User: The target is a DinB superfamily protein from Streptomyces: MDTTTLALAYEKLLAAAESVTDDSPLPDADRAQVDWVLAHVALSDRALAGAARQVLAGEPARIDNAPAMSKTAIASLLASTTHEERTEMVRRNAMELLGLLERTPDAGVGAAVQARLVDRGGNEVFDDVLMWGDVIRMRAEEHIPGHAANLASRVRNTGRT
The starting binder is a nanobody: QVQLVESGGGVVQPGRSLRLSCAASGFTVGDYVMGWYRQAPGKQRELVAYISASGGTPRYADSVKGRFTISRDNSKNTMYLQMNSLKPEDTAVYYCARLSMYGDSGIYWGQGTQVTVSS

In silico complex, binder last:
Amino acid sequence: MDTTTLALAYEKLLAAAESVTDDSPLPDADRAQVDWVLAHVALSDRALAGAARQVLAGEPARIDNAPAMSKTAIASLLASTTHEERTEMVRRNAMELLGLLERTPDAGVGAAVQARLVDRGGNEVFDDVLMWGDVIRMRAEEHIPGHAANLASRVRNTGRT
Amino acid sequence: QVQLVESGGGVVQPGRSLRLSCAASGFTVGDYVMGWYRQAPGKQRELVAYISASGGTPRYADSVKGRFTISRDNSKNTMYLQMNSLKPEDTAVYYCARLSMYGDSGIYWGQGTQVTVSS
Repeated sequence: MDTTTLALAYEKLLAAAESVTDDSPLPDADRAQVDWVLAHVALSDRALAGAARQVLAGEPARIDNAPAMSKTAIASLLASTTHEERTEMVRRNAMELLGLLERTPDAGVGAAVQARLVDRGGNEVFDDVLMWGDVIRMRAEEHIPGHAANLASRVRNTGRT
Repeated sequence: QVQLVESGGGVVQPGRSLRLSCAASGFTVGDYVMGWYRQAPGKQRELVAYISASGGTPRYADSVKGRFTISRDNSKNTMYLQMNSLKPEDTAVYYCARLSMYGDSGIYWGQGTQVTVSS
């Protein structure tokens, strides 16, 4: 499967994340959002990589966004990691996902994936089948670019003119 | 801002047809997974149909397969649900939806349009 758009989106996200450290003078609200985005992306890429392995193997594939939306899971990750460690986790998990997608035949776009989606309140809003190509397209074109733009806006003025 | 506005609901007799429209603004309908949900009185909201952004085949709930057709017109930024051979069991509020995977609210909803199938 073509990964060009998704890879570019991750490059922008990681560039923004790498422009700051735990010592950078960010307002508390901006730091909280940077921390949340990196933890959330790391957890959601792990879930997508699991589904990507299932698709590549020709097995029944499943995704569930609830772990990546969990306040408890995110708080636990933040408490046990530094900004640099979370940035590296995002890089590693993104590279694994991209590698799996690159190995997946283009026919894998049509693979059925059982998807359970919850909103930020934890309410289930979808529990049905999605096409794998649609899941990956939404990640490449909406989710990761949105997070990259959010991080870039929050770190833009730290140590810059 | 994402907005979805449904229209075309009404009261019809069994066996008749209706066409629902979902006018979208703030995004291009062809770029996203779009769907129709319905909620009957006293029941949970259920997915009726959705159409892929990546050019995949539309999908339907078993209860409407062969009777309902989802489509979109990207030039009008509008999604449609053609409902043929309507049954009393199809009575519900019908919602247009845009799916959003990870990092956002999950789904953007329209306000809903009432469909009532009765003799």
Where do they meet?

Reply: The modelled site centers on target strands spanning Leu117 to Met131 and a helical stretch from Asp134 to Asn150. All structures and binding outcomes here are predictions, with no measurements behind them. Numbering is sequential along each chain and follows no antibody scheme.

User: Binder Tyr50, in CDR2, rests against target Val129 and hydrogen-bonds to its backbone. How does Tyr50→Ala affect affinity?

Reply: Predicted affinity decreases, and the variant has no reliable pose. Alanine lacks both ring and hydroxyl, so it probably loses both holds on the strand.

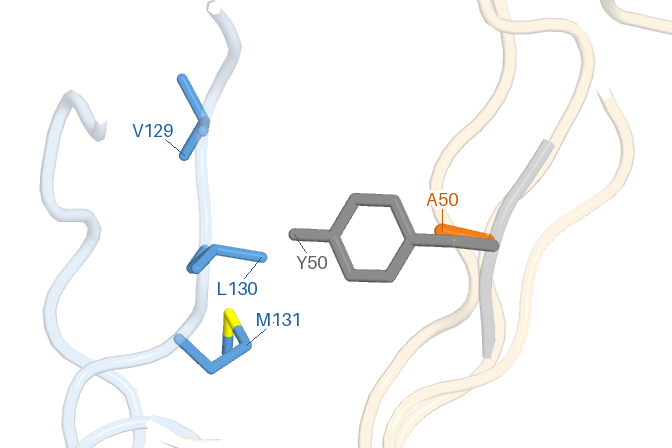
Tyr50→Ala on the earlier pose, with the old side chain gray, the new one orange, and target Val129, Leu130 and Met131 blue. Each close-up shows one of several predicted models, with close polar atoms joined by dashes; the text follows the consensus of the predictions, so the two can differ.

User: Binder Asp104, in CDR3, only grazes target Met69 and Arg120. Is Asp104→Ala an improvement on the best design so far?

Reply: No, they are predicted to be roughly equal. Alanine brushes target Asp119 and Arg120, while binder Tyr32 loses its packing against target Glu142. The aspartate seems to contribute little here.

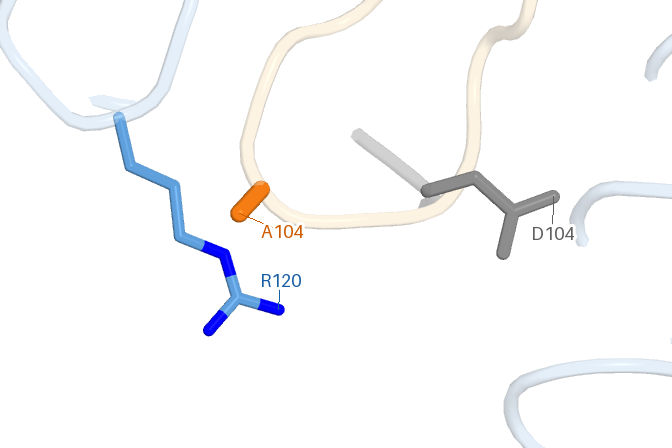
Asp104→Ala near target Arg120, with the old binder laid onto the new pose.

User: Binder Arg59, in CDR2, leans on target Val129. Does Arg59→Glu outperform the best design so far?

Reply: No, they are expected to perform alike. Glutamate makes no lasting target contact, suggesting that the arginine's packing and charge are dispensable.

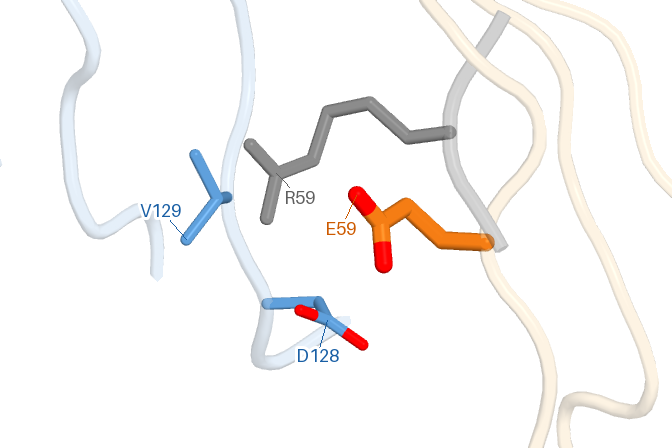
Arg59→Glu with target Asp128 and Val129.

User: Binder Val33, in CDR1, sits against target Asp134. Evaluate Val33→Arg.

Reply: Computed affinity drops sharply, and no dependable pose emerges. Arginine could in principle pair with aspartate, but this spot may need a compact, nonpolar side chain.

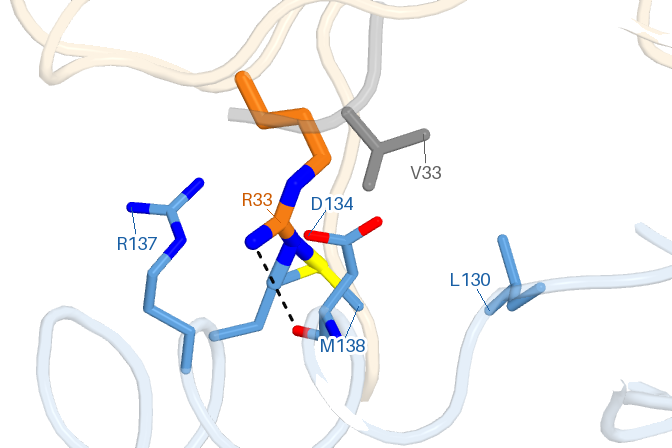
Val33→Arg with target Leu130, Asp134, Arg137 and Met138.

User: Binder Leu99, in CDR3, nestles among target Leu117, Phe126 and Leu130. Is Leu99→Thr an improvement?

Reply: No, it is predicted to be a large step backward, with the binder's placement uncertain. The shorter, more polar threonine probably covers this hydrophobic patch poorly.

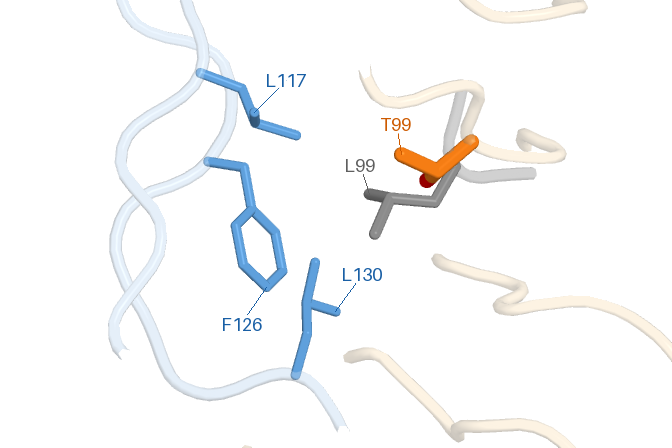
Leu99→Thr with target Leu117, Phe126 and Leu130.

User: Binder Arg98, in CDR3, forms a salt bridge with target Glu142. Does Arg98→Asn outperform the best design so far?

Reply: No, it underperforms in the predictions and finds no convincing pose. Asparagine is short and neutral, so losing the salt bridge is the likely cost.

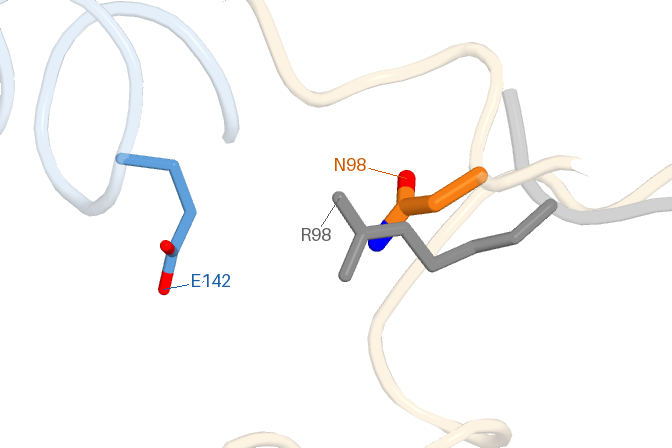
Arg98→Asn with target Glu142.

User: Return to binder Leu99 and its contacts with target Leu117, Phe126 and Leu130. What does Leu99→Gln do to affinity?

Reply: Predicted affinity falls steeply, leaving no trustworthy pose. Glutamine reaches farther than threonine, but its polar amide is probably costly to bury among these oily residues.

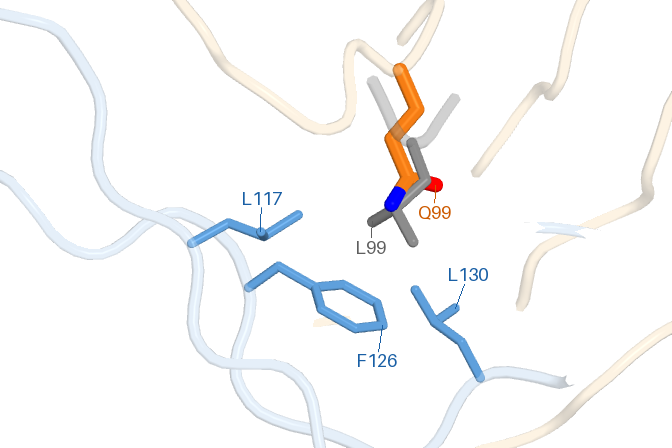
Leu99→Gln with target Leu117, Phe126 and Leu130.

User: Is Arg98→Ser, again replacing the binder's partner for target Glu142, an improvement?

Reply: No, the prediction is a step backward, with the pose unresolved. Like asparagine, serine can hydrogen-bond, which suggests that polarity cannot replace arginine's charge and reach.

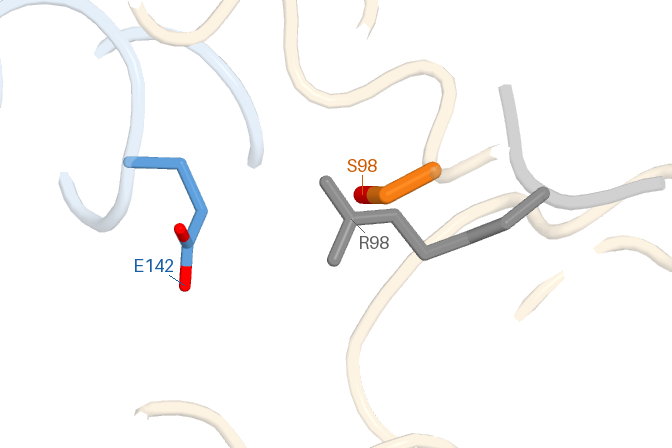
Arg98→Ser with target Glu142.

User: Does Asp104→Leu, where the binder skims target Met69 and Arg120, outperform the best design so far?

Reply: No, it is predicted to underperform, and its placement is unclear. Since alanine is tolerated, leucine's nonpolar bulk is a likelier cause than the missing charge.

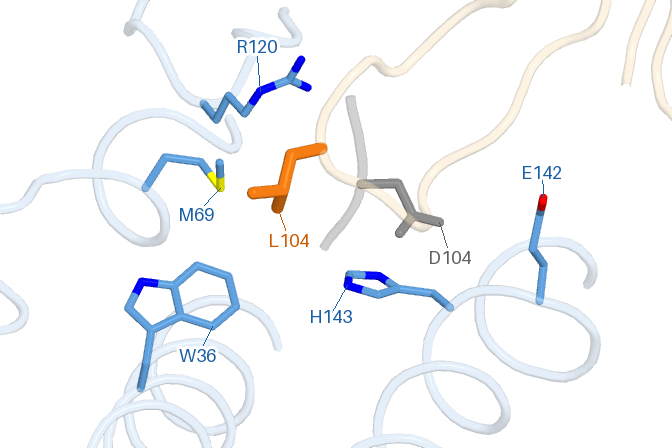
Asp104→Leu with target Trp36, Met69, Arg120, Glu142 and His143.

User: Evaluate Val33→Ser, at the binder position resting on target Asp134.

Reply: Expected affinity decreases, though less than with arginine, and no firm pose results. Small and large polar replacements both fare worse, suggesting that valine's nonpolar shape matters.

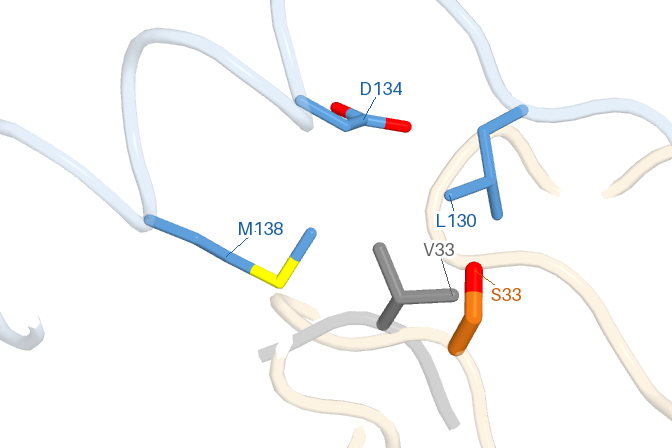
Val33→Ser with target Leu130, Asp134 and Met138.

User: Binder Ser52, in CDR2, makes only glancing contact with target Asp134. Is Ser52→Asp an improvement?

Reply: Yes, a large predicted improvement. It replaces the starting sequence as the best design so far, and Asp52 is carried forward. The new aspartate lies near target Asp134, where like charges should repel. Elsewhere, binder Tyr102 gains packing against target Glu142 as binder Tyr32 loses it. These contacts do not readily explain the gain.

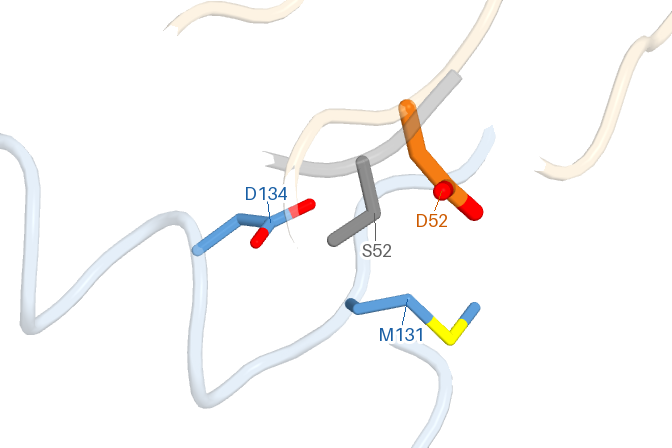
Ser52→Asp with target Met131 and Asp134.

User: Binder Gly103, in CDR3, has no consistent target contact. Does adding Gly103→Asp outperform the best design so far?

Reply: No, it is computed to underperform. The aspartate hydrogen-bonds to target His147, but the pose shifts. Binder Leu99 leaves target Leu130, and hydrogen bonds disappear between binder Met101's backbone and target His143, and between binder Tyr102 and target Gly146's backbone. Binder Tyr32 regains its packing against target Glu142, but the losses probably outweigh the gains.

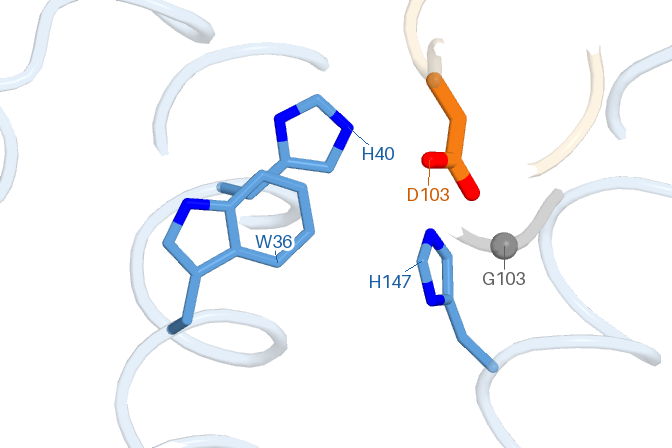
Gly103→Asp with target Trp36, His40 and His147, the old binder laid onto the new pose.

User: Binder Leu99 still contacts target Leu117, Phe126 and Leu130 in the best design so far. How does Leu99→Tyr affect affinity?

Reply: Modelled affinity decreases greatly. Tyrosine keeps only the Phe126 contact, and binder Tyr102 loses its packing against target Glu142. Taken with threonine and glutamine, this suggests the patch needs both leucine's shape and its hydrophobicity.

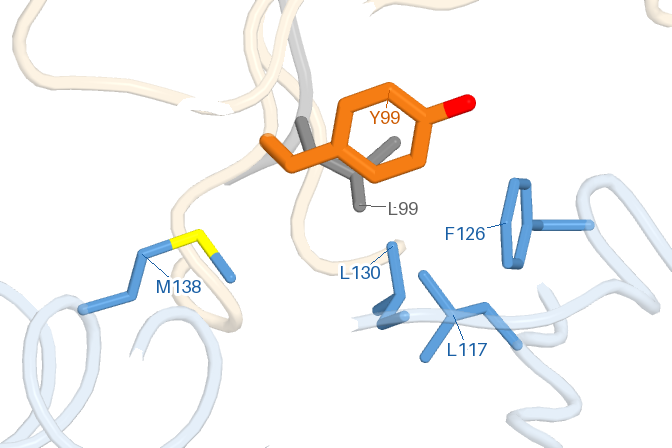
Leu99→Tyr with target Leu117, Phe126, Leu130 and Met138.

User: Binder Tyr32, in CDR1, now only brushes target Arg137 and Glu142. Does Tyr32→Arg outperform the best design so far?

Reply: Yes, it is predicted to outperform, and Arg32 is carried forward with Asp52. The arginine forms salt bridges with target Glu141 and Glu142, which likely outweigh repulsion from nearby target Arg137. Binder Met101 also trades packing against target His143 for Val135.

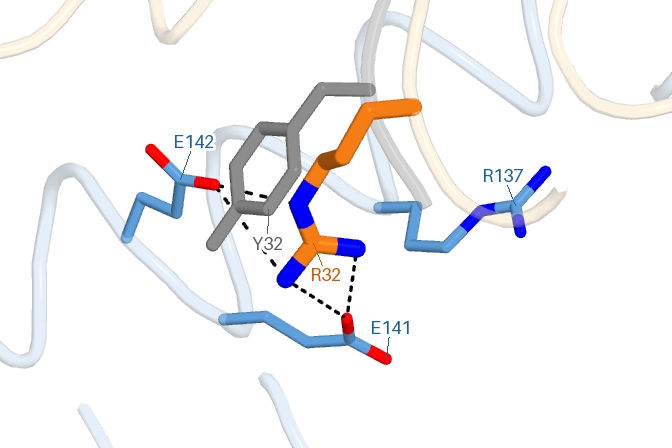
Tyr32→Arg with target Arg137, Glu141 and Glu142.

User: Binder Gly106, in CDR3, makes no stable target contact. Evaluate Gly106→Ile.

Reply: There is no discernible effect on predicted affinity, so glycine stays. Isoleucine lies against target Leu117, Asp119 and Val125, and the contacts do not explain why this extra packing brings no benefit.

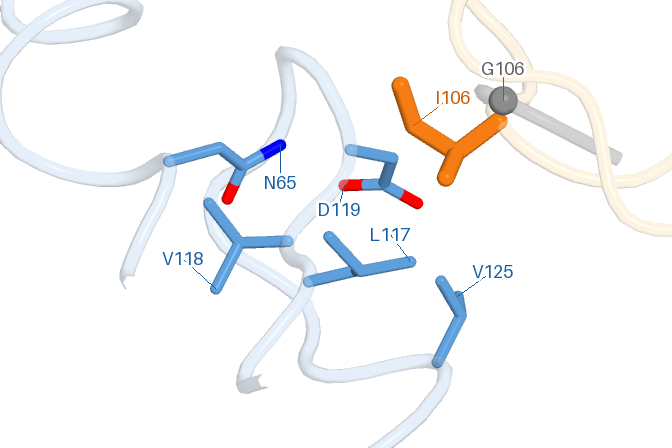
Gly106→Ile with target Asn65, Leu117, Val118, Asp119 and Val125.

User: Which design is best overall?

Reply: The Ser52→Asp + Tyr32→Arg variant, which has a confidently modelled interface and is predicted to bind far better than the start: QVQLVESGGGVVQPGRSLRLSCAASGFTVGDRVMGWYRQAPGKQRELVAYIDASGGTPRYADSVKGRFTISRDNSKNTMYLQMNSLKPEDTAVYYCARLSMYGDSGIYWGQGTQVTVSS

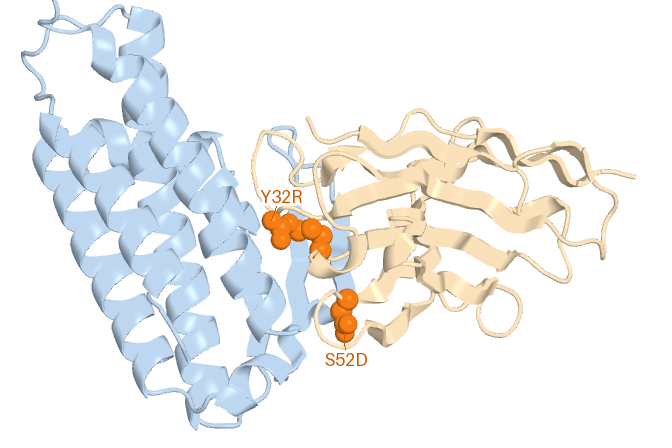
The final complex, with the target pale blue, the binder pale orange, and the Ser52→Asp + Tyr32→Arg side chains as orange spheres.

User: What does this target want from a binder?

Reply: The predictions favor a closely fitted hydrophobic center with positive charge beside it. Binder Leu99 covers target Leu117, Phe126, Leu130 and Met138, and the compact binder Val33 meets target Leu130 and Asp134. Long, positive side chains suit binder positions 32 and 98, facing the target's Glu141 and Glu142 patch.

In CDR2, they favor Tyr50, whose ring and hydroxyl engage the target strand around Val129, and Asp52, which in the final model rests against target Met131, though its benefit remains unexplained. Binder Met101 and Tyr102 also pack against the target's helical surface, but no variant tests them.

The predictions argue against polar or oversized residues at binder positions 33 and 99, short neutral ones at 98, alanine at 50, aspartate at 103 and leucine at 104. Glutamate at 59, alanine at 104 and isoleucine at 106 are tolerated without gain, so an added contact alone need not improve predicted binding.